A protein that binds the bacterial immunity protein Imm1 at the site considered here faces a chemically mixed surface. Acidic side chains lie among aromatic ones, and glycine-containing loops offer backbone groups for hydrogen bonding. The problem for a 65-residue helical minibinder was to satisfy these polar groups while covering the nonpolar surface between them.

Target sequence: MELQIIPKQDHIPEFDNQAIQVQYMELGCKNYSGDKITEDLISKFLKQIPSGLDAILYLDPDGEDNWMEVLCDGEWLALGFSGDFGENNYYSYNPAFAGKPDMTKLKSGGQSPVEKMLAIQDMEAGVKAVEYFIRTGEFYPGIDWAKQL

Starting binder sequence: DEIERFIERFLSPRLRRRARRYVRRIRESRGREKRRYARNMYRTLERYKFVFDLAELRRILRRLV

Backbone model:
């Protein structure tokens, strides 16, 4: 898989922290859409991430497209986005493991190992990236990203 | 049906649902858009390269188009 690295930036643009751009959520075995995606749900979800979870967040209200997979096992956090039905694919990136074959125990799609170079250990930055996506629908500039070419 | 056998053999239930959405879009599309959905299915599944042979997937998708 060929990747273009998008380095993190020092300056983070201001964003509306009351906006909710995510319109469908798969949290474990439960699905939430529309008015069910409340501030309370978002707060509980964000607080849960560092202790481990498997979720998919969709900008698409039907839960079909423009989605971010959020994987955490308490040590490693991996974010993977797919948009425009696979035209635009992005992953969290870890430059400390650039080009290295090392694997986490995370399972993307419930089955595929995730490489350490596509996962981060900075839980605070990772949770901010998930919150940023929920609020803006954009990629948080405070972490490195990899775009699939 | 070779793509359905591939999906059932290699993909988890979550990935099967997503793969079948792509297959449906490929089958319902024509010409350039059909080829675009097939390419995008391959690109999206490429992240799961540890689960199956990418060359096999590419061959199957070319026949679907």
């Amino acid at each position: 898989m060929e990747l273009q690295i998008i380095p993190k930036q020092d300056h983070i643009p201001e964003f509306d922290n009351q906006a909710i751009q995510v319109q469908y959520m798969e949290l474990g075995c439960k699905n939430y859409s529309g008015d069910k995606i409340t501030e309370d749900l978002i707060s509980k979800f964000l607080k849960q991430i560092p202790s481990g979870l498997d979720a998919i967040l969709y900008l698409d209200p039907d839960g079909e497209d423009n989605w971010m997979e959020v994987l955490c096992d308490g040590e490693w956090l991996a974010l993977g986005f797919s948009g425009d039905f696979g035209e635009n694919n992005y992953y969290s990136y870890n430059p400390a493991f650039a080009g290295k074959p090392d694997m986490t125990k995370l399972k993307s799609g419930g089955q595929s190992p995730v490489e350490k170079m596509l996962a981060i250990q900075d839980m605070e930055a990772g949770v901010k990236a998930v919150e940023y996506f929920i609020r803006t629908g954009e990629f948080y500039p405070g972490i490195d990203w990899a775009k699939q070419l | 049906d070779e793509i359905e056998r591939f999906i059932e053999r290699f993909l988890s239930p979550r990935l099967r649902r997503r793969a079948r959405r792509y297959v449906r879009r490929i089958r319902e599309s024509r010409g350039r858009e059909k080829r675009r959905y097939a390419r995008n299915m391959y690109r999206t599944l490429e992240r799961y390269k540890f689960v199956f042979d990418l060359a096999e997937l590419r061959r199957i998708l070319r026949r679907l188009v």

All structures and outcomes here were computed, so every effect on binding is a prediction, not a measurement. Each trial made one or more replacements in the running best, initially the starting binder, and was compared with it.

Trial 1 combined L to F at position 15, Y to W at position 22 and R to Y at position 43, and was predicted to bind far worse. The binder's R43, in helix 3, had hydrogen-bonded to the backbone of target G86, E87, Q148 and L149. In helix 2, L15 and Y22 had rested against separate target loops. The variant could not be placed reliably on the target, so no single replacement could be blamed.

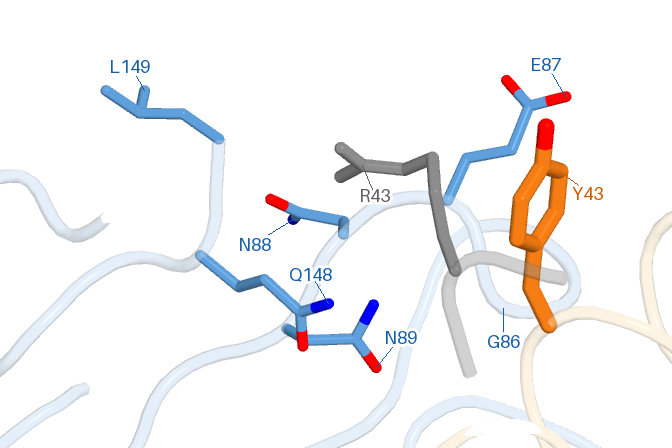
R to Y at position 43 near target G86, E87, Q148 and L149, with the old side chain gray, the new one orange and target residues blue. Throughout, dashed lines are the polar contacts of just the one model drawn; the text goes by what most predictions agree on, which may be fewer bonds.

Trial 2, F to Y at position 50, left predicted binding about the same. This helix 3 ring still lay against target M103, P113 and E115, and now also hydrogen-bonded to E115. The bond may only have repaid the cost of taking the hydroxyl out of water. The running best kept F50.

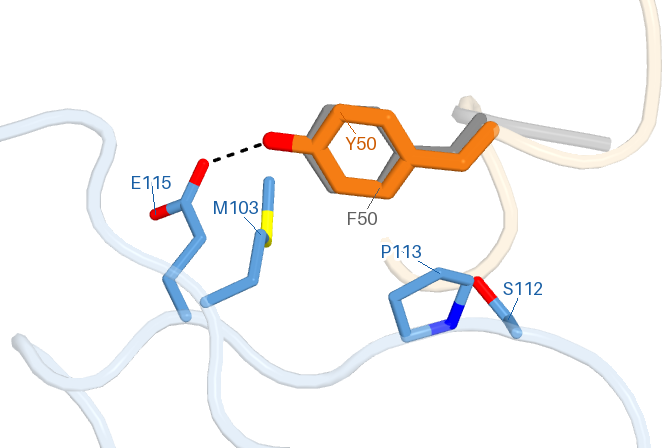
F to Y at position 50, with target M103, P113 and E115.

In trial 3, E to V at position 46 was predicted to weaken binding. Valine preserved this helix 3 residue's contact with target M1 but could not make its hydrogen bond to Q148. Nonpolar contact alone seemed insufficient here, and E46 stayed.

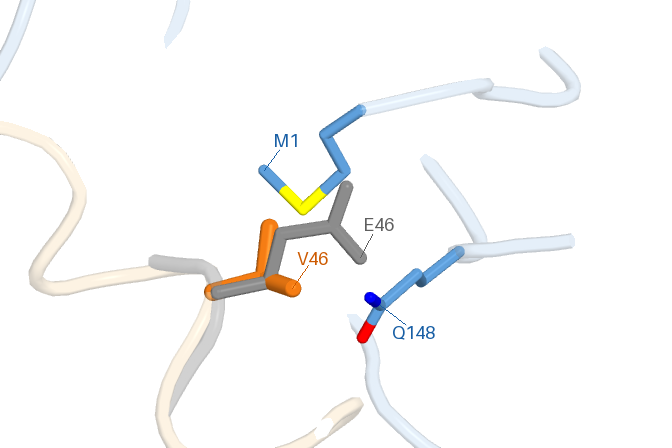
E to V at position 46, with target M1 and Q148.

Trial 4 changed R to Q at position 18, in helix 2, with no clear effect on predicted binding. Glutamine still leaned on target W67 but lost the hydrogen bond to Y58. Elsewhere, binder R24 gained a salt bridge to target E64, and binder Y22 lost a hydrogen bond to F85. These shifts may have offset one another, and the replacement was not adopted.

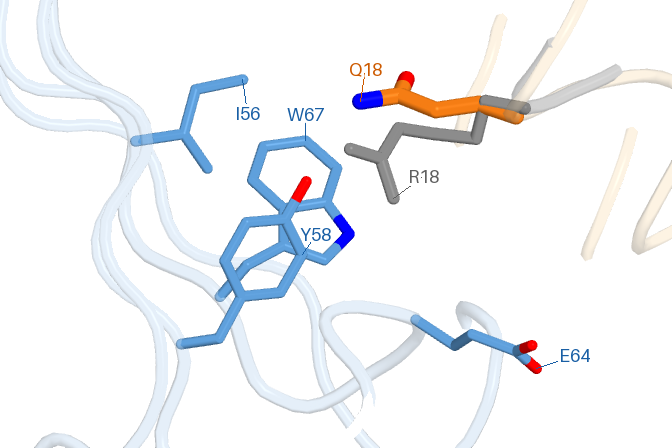
R to Q at position 18, with target Y58, E64 and W67.

Trial 5, V to P at position 51, was predicted to impair binding severely. The binder's valine had fitted against target Q111 and S112, whereas proline only grazed Q111, and the neighboring F50 lost its hold on target M103, P113 and E115. Proline lacks an amide hydrogen and restricts the backbone, so it probably distorted this part of helix 3.

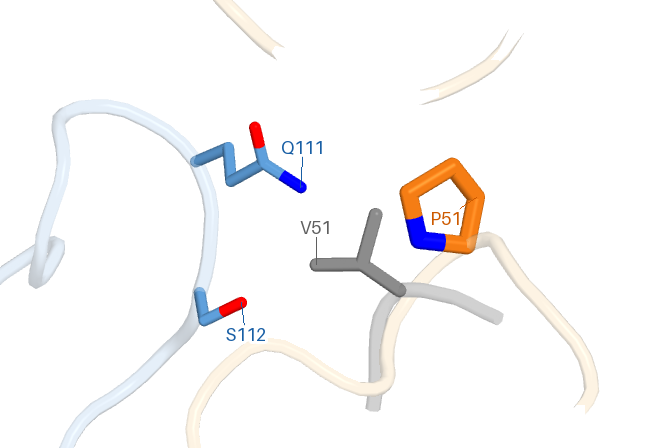
V to P at position 51, with target Q111 and S112.

Trial 6 brought together R to T at position 14, R to F at position 18 and R to V at position 36, and was predicted to bind worse. The binder gave up salt bridges from R14 to target D54 and E69 and from R36 to E87. Its F18 lay against target I56 and W67 but offered Y58 no hydrogen bond. Removing so much positive charge opposite an acidic surface was a plausible, though unproven, cause.

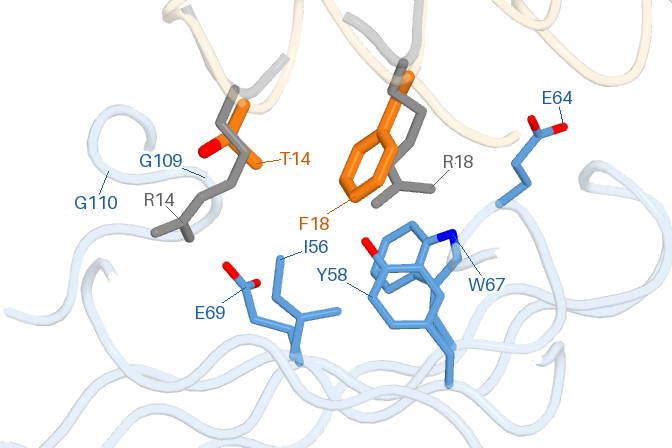
R to T at position 14 and R to F at position 18, with target I56, Y58, W67 and E69.

In trial 7, R to N at position 18, N to H at position 40 and R to V at position 43 were together predicted to weaken binding greatly. The binder's N40 and R43, about a helical turn apart, had both hydrogen-bonded to the target stretch from F85 to E87. Valine's side chain cannot make such bonds, but the variant had no dependable modelled position from which to judge the cause.

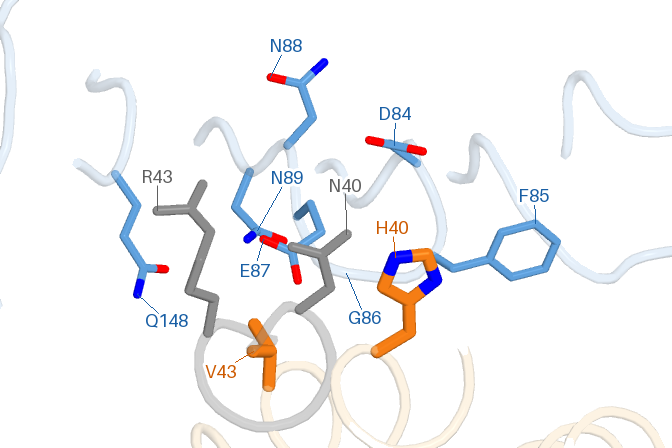
R to V at position 43 and N to H at position 40, with target F85, G86, E87 and Q148.

Predicted binding was essentially unchanged in trial 8, R to K at position 17. The helix 2 arginine had formed a salt bridge with target E26, while lysine found no lasting partner. That bridge apparently contributed little, as is common for ion pairs exposed to water. R17 remained.

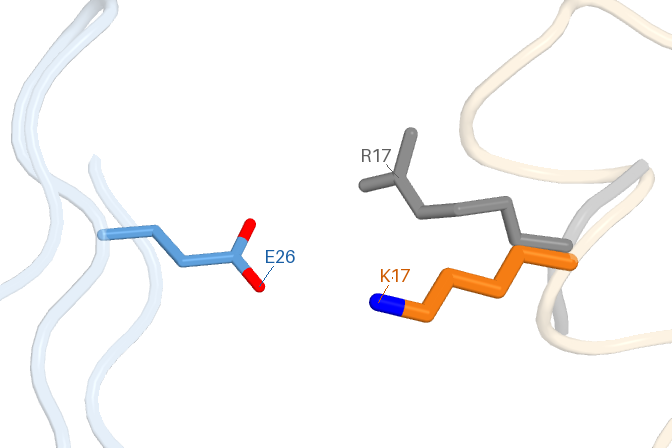
R to K at position 17, with target E26.

Trial 9, K to R at position 49, was predicted to strengthen binding. The helix 3 lysine had made no persistent target contact, but arginine formed a salt bridge with target E115. Since the charge was unchanged, the gain probably came from the reach and broader hydrogen-bonding edge of the guanidinium group. Although binder R43 lost its bond to the backbone of target L149, this variant became the running best.

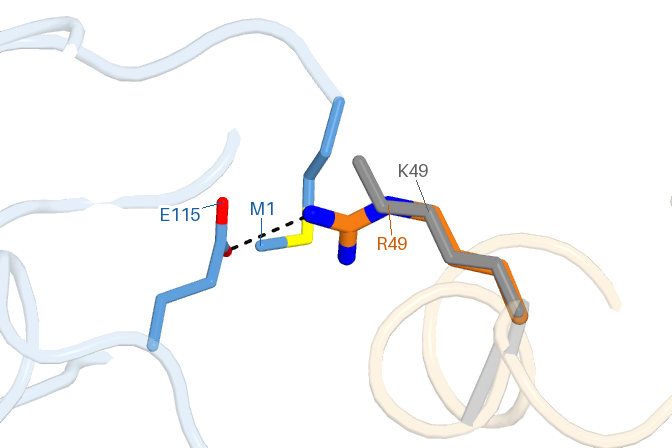
K to R at position 49, with target M1 and E115.

Trial 10 replaced E with K at position 46 and was predicted to bind much worse. The binder's glutamate had hydrogen-bonded to target Q148 and the backbone of M1, and lysine engaged neither. Binder R43 also lost its bond to target G86. Together with the valine result, this suggested a need for a hydrogen-bond acceptor, perhaps a negatively charged one, near the target's amino terminus.

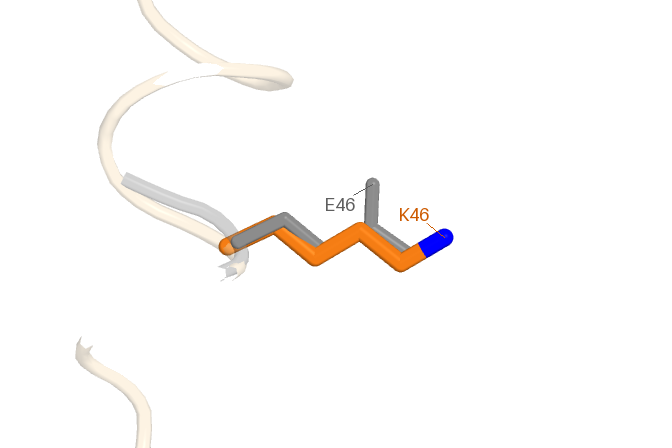
E to K at position 46, with the old binder laid onto the new pose and no target residue close enough to be drawn.

Trial 11 combined S to N at position 12, Y to F at position 22 and T to F at position 44, and was predicted to improve binding. In the loop after binder helix 1, N12 preserved the bond to the backbone of target G109 and its own backbone bond to Q111, though serine's further bond to Q111 disappeared. Binder F22 gave up tyrosine's hydrogen bonds but covered target F85 and G86. In helix 3, where threonine had hardly reached the target, F44 settled against W67 and S82. Filling that space with a ring was an attractive explanation, but no replacement was tested alone. All three were carried into the running best.

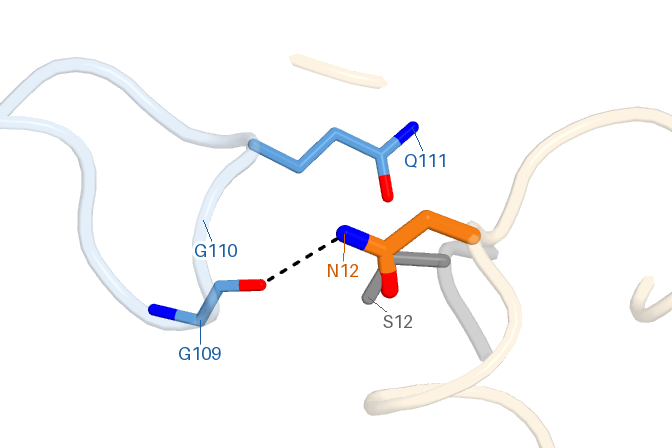
S to N at position 12, with target G109, G110 and Q111.

Trial 12 made F to Y at position 22, R to H at position 43 and F to L at position 50, and was predicted to impair binding sharply. Binder Y22 retained the contacts with target F85 and G86. H43, however, kept only its own backbone bond to target Q148, losing arginine's bonds to the backbone of E87, Q148 and L149. Binder L50 no longer touched target E115. The shorter side chain at position 43 was the likeliest culprit, though not an isolated one.

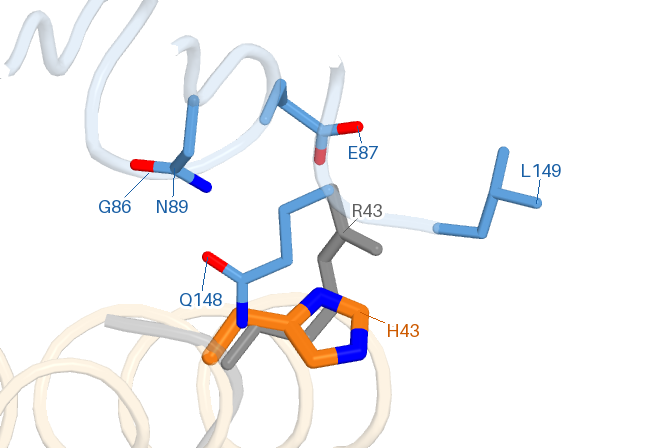
R to H at position 43, with target E87, Q148 and L149.

In trial 13, L to Y at position 15 was predicted to weaken binding markedly. Leucine had nestled against target G109 and Q111. Tyrosine left Q111, reached I56 and hydrogen-bonded to E69, while binder R14 came away from target G109. Despite new polar contacts here and elsewhere, the larger ring seemed to disturb the fit against this loop, and L15 stayed.

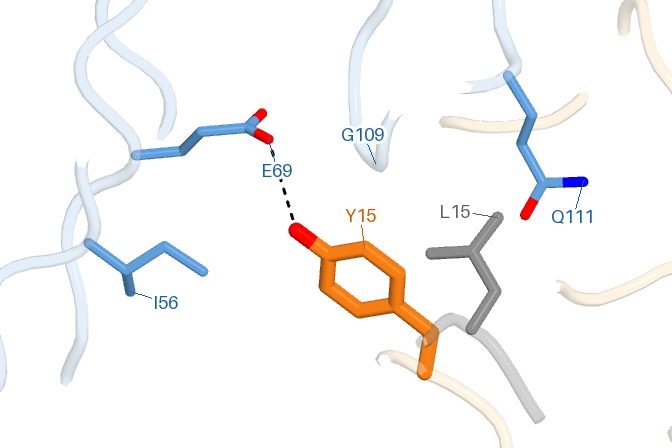
L to Y at position 15, with target I56, E69, G109 and Q111.

Trial 14 combined F to T at position 44, R to N at position 49 and V to H at position 51, and was predicted to bind far worse. Binder T44 lost the contact with target W67, and N49 lost M1 and the salt bridge to E115. Binder H51 gained a hydrogen bond to the backbone of target Q111 but left S112. The result was consistent with useful roles for F44 and R49, without separating their contributions.

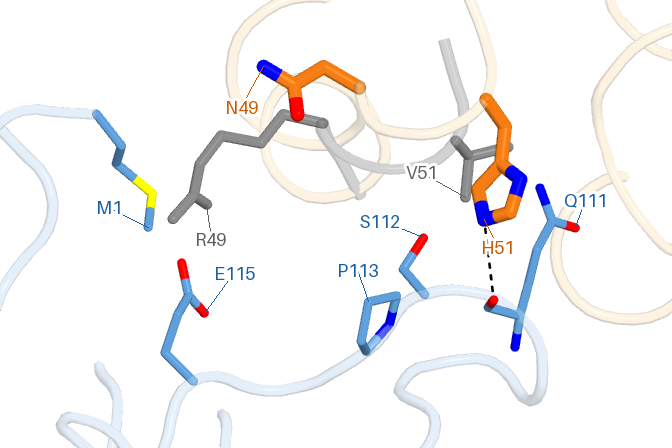
V to H at position 51 and R to N at position 49, with target M1, Q111, S112 and E115.

Trial 15, R to H at position 14, made no appreciable difference to predicted binding. Histidine maintained this helix 2 residue's contact with target G109 but lost the salt bridge to D54. That ion pair therefore appeared dispensable on its own, although the running best retained R14.

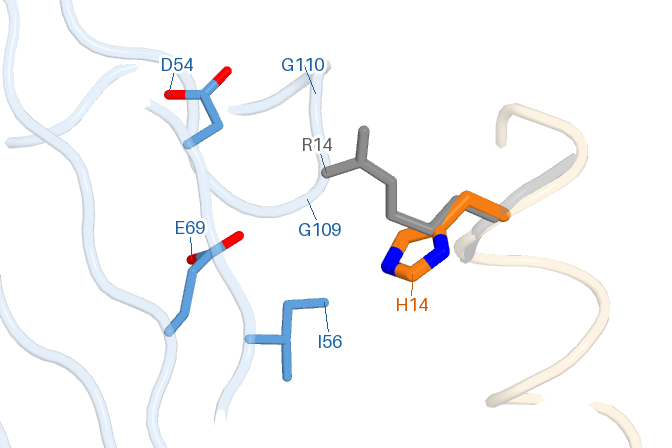
R to H at position 14, with target D54 and G109.

In trial 16, R to N at position 14, L to F at position 15 and E to Q at position 46 were predicted to impair binding heavily. Binder N14 lost target D54 and scarcely met G109, F15 exchanged target Q111 for S108, and Q46 only brushed M1 and Q148. The changes at positions 15 and 46 echoed the unfavorable single replacements there, so either or both may have mattered.

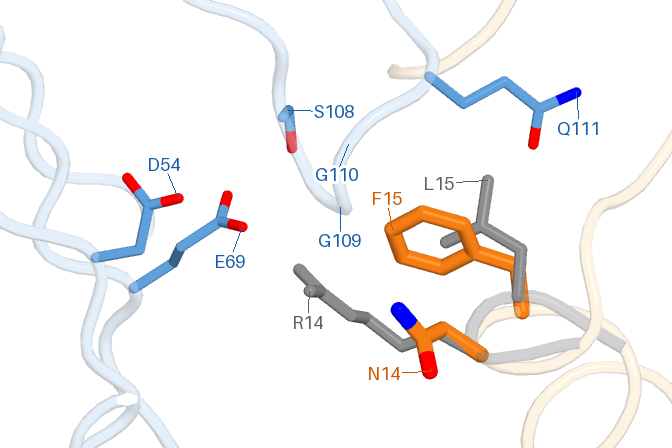
L to F at position 15 and R to N at position 14, with target D54, S108, G109 and Q111.

Trial 17, R to Q at position 36 in helix 3, was predicted to bind about as well as the running best. The salt bridge to target E87 disappeared, as did the contact between binder Y37 and target F85. Neither seemed essential, perhaps because binder N40 also engaged that stretch. The replacement was not kept.

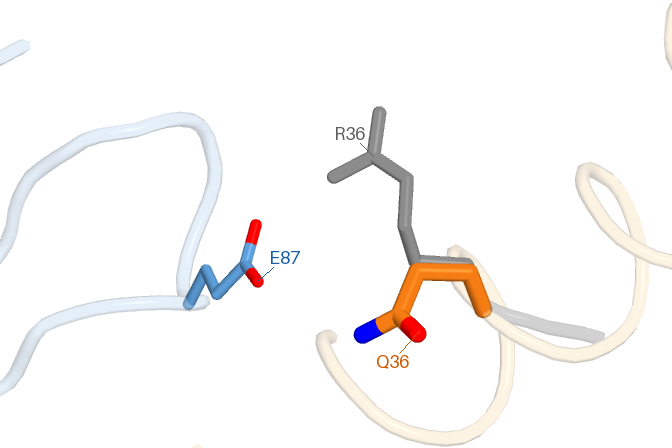
R to Q at position 36, with target E87.

Trial 18 joined L to F at position 11, Y to L at position 37 and Y to N at position 48, and was predicted to weaken binding. Binder loop residue 11 remained marginal to target Q111, and L37 largely withdrew from target F85. Binder N48 traded tyrosine's contact with target S108 and S112 for a hydrogen bond to S112. Lost aromatic coverage may have outweighed the new polar bonds, and the running best stood.

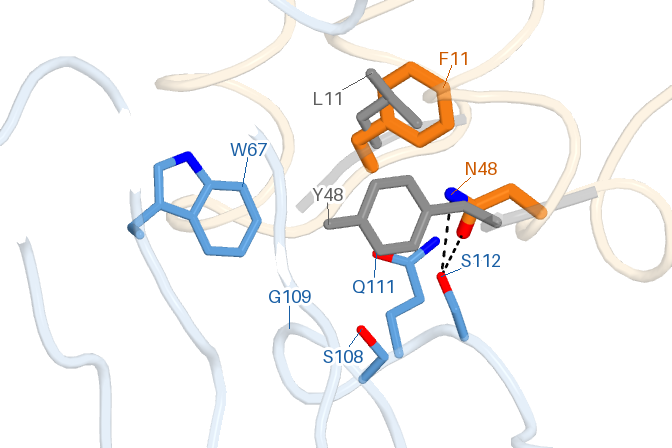
Y to N at position 48 and L to F at position 11, with target S108, Q111 and S112.

The best design overall came from trial 11, carrying N12, F22 and F44 along with R49 from trial 9. It was predicted to bind far better than the starting binder, with a confidently modelled interface.

Final binder sequence: DEIERFIERFLNPRLRRRARRFVRRIRESRGREKRRYARNMYRFLERYRFVFDLAELRRILRRLV

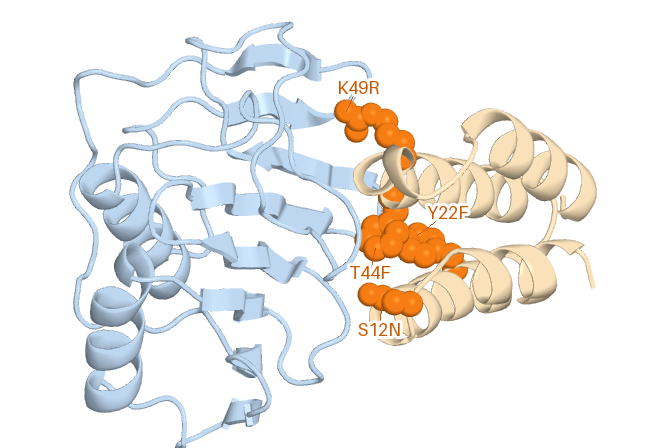
The final complex, with the target pale blue, the binder pale orange and the side chains that differ from the start shown as orange spheres.

For this target, the predictions favored a binder anchored by helix 3. Single replacements supported glutamate at position 46, facing target M1 and Q148, and arginine at position 49, facing E115. They also favored leucine at position 15 and valine at position 51 beside target Q111, and accepted either phenylalanine or tyrosine at position 50, against M103 and P113.

Evidence from combined replacements was less direct. It favored arginine at position 43 to bond with the target backbone, asparagine at position 40 beside E87, and aromatic rings at positions 22, 44 and 48, over F85, W67 and S108 respectively. The salt bridges from binder positions 14, 17 and 36 each appeared expendable alone, although removing several arginines together was unfavorable.

The predictions argued against proline at position 51, tyrosine at position 15, valine or lysine at position 46 and, less directly, shorter side chains at position 43. An added hydrogen bond did not reliably help, especially when it came at the expense of an existing close fit.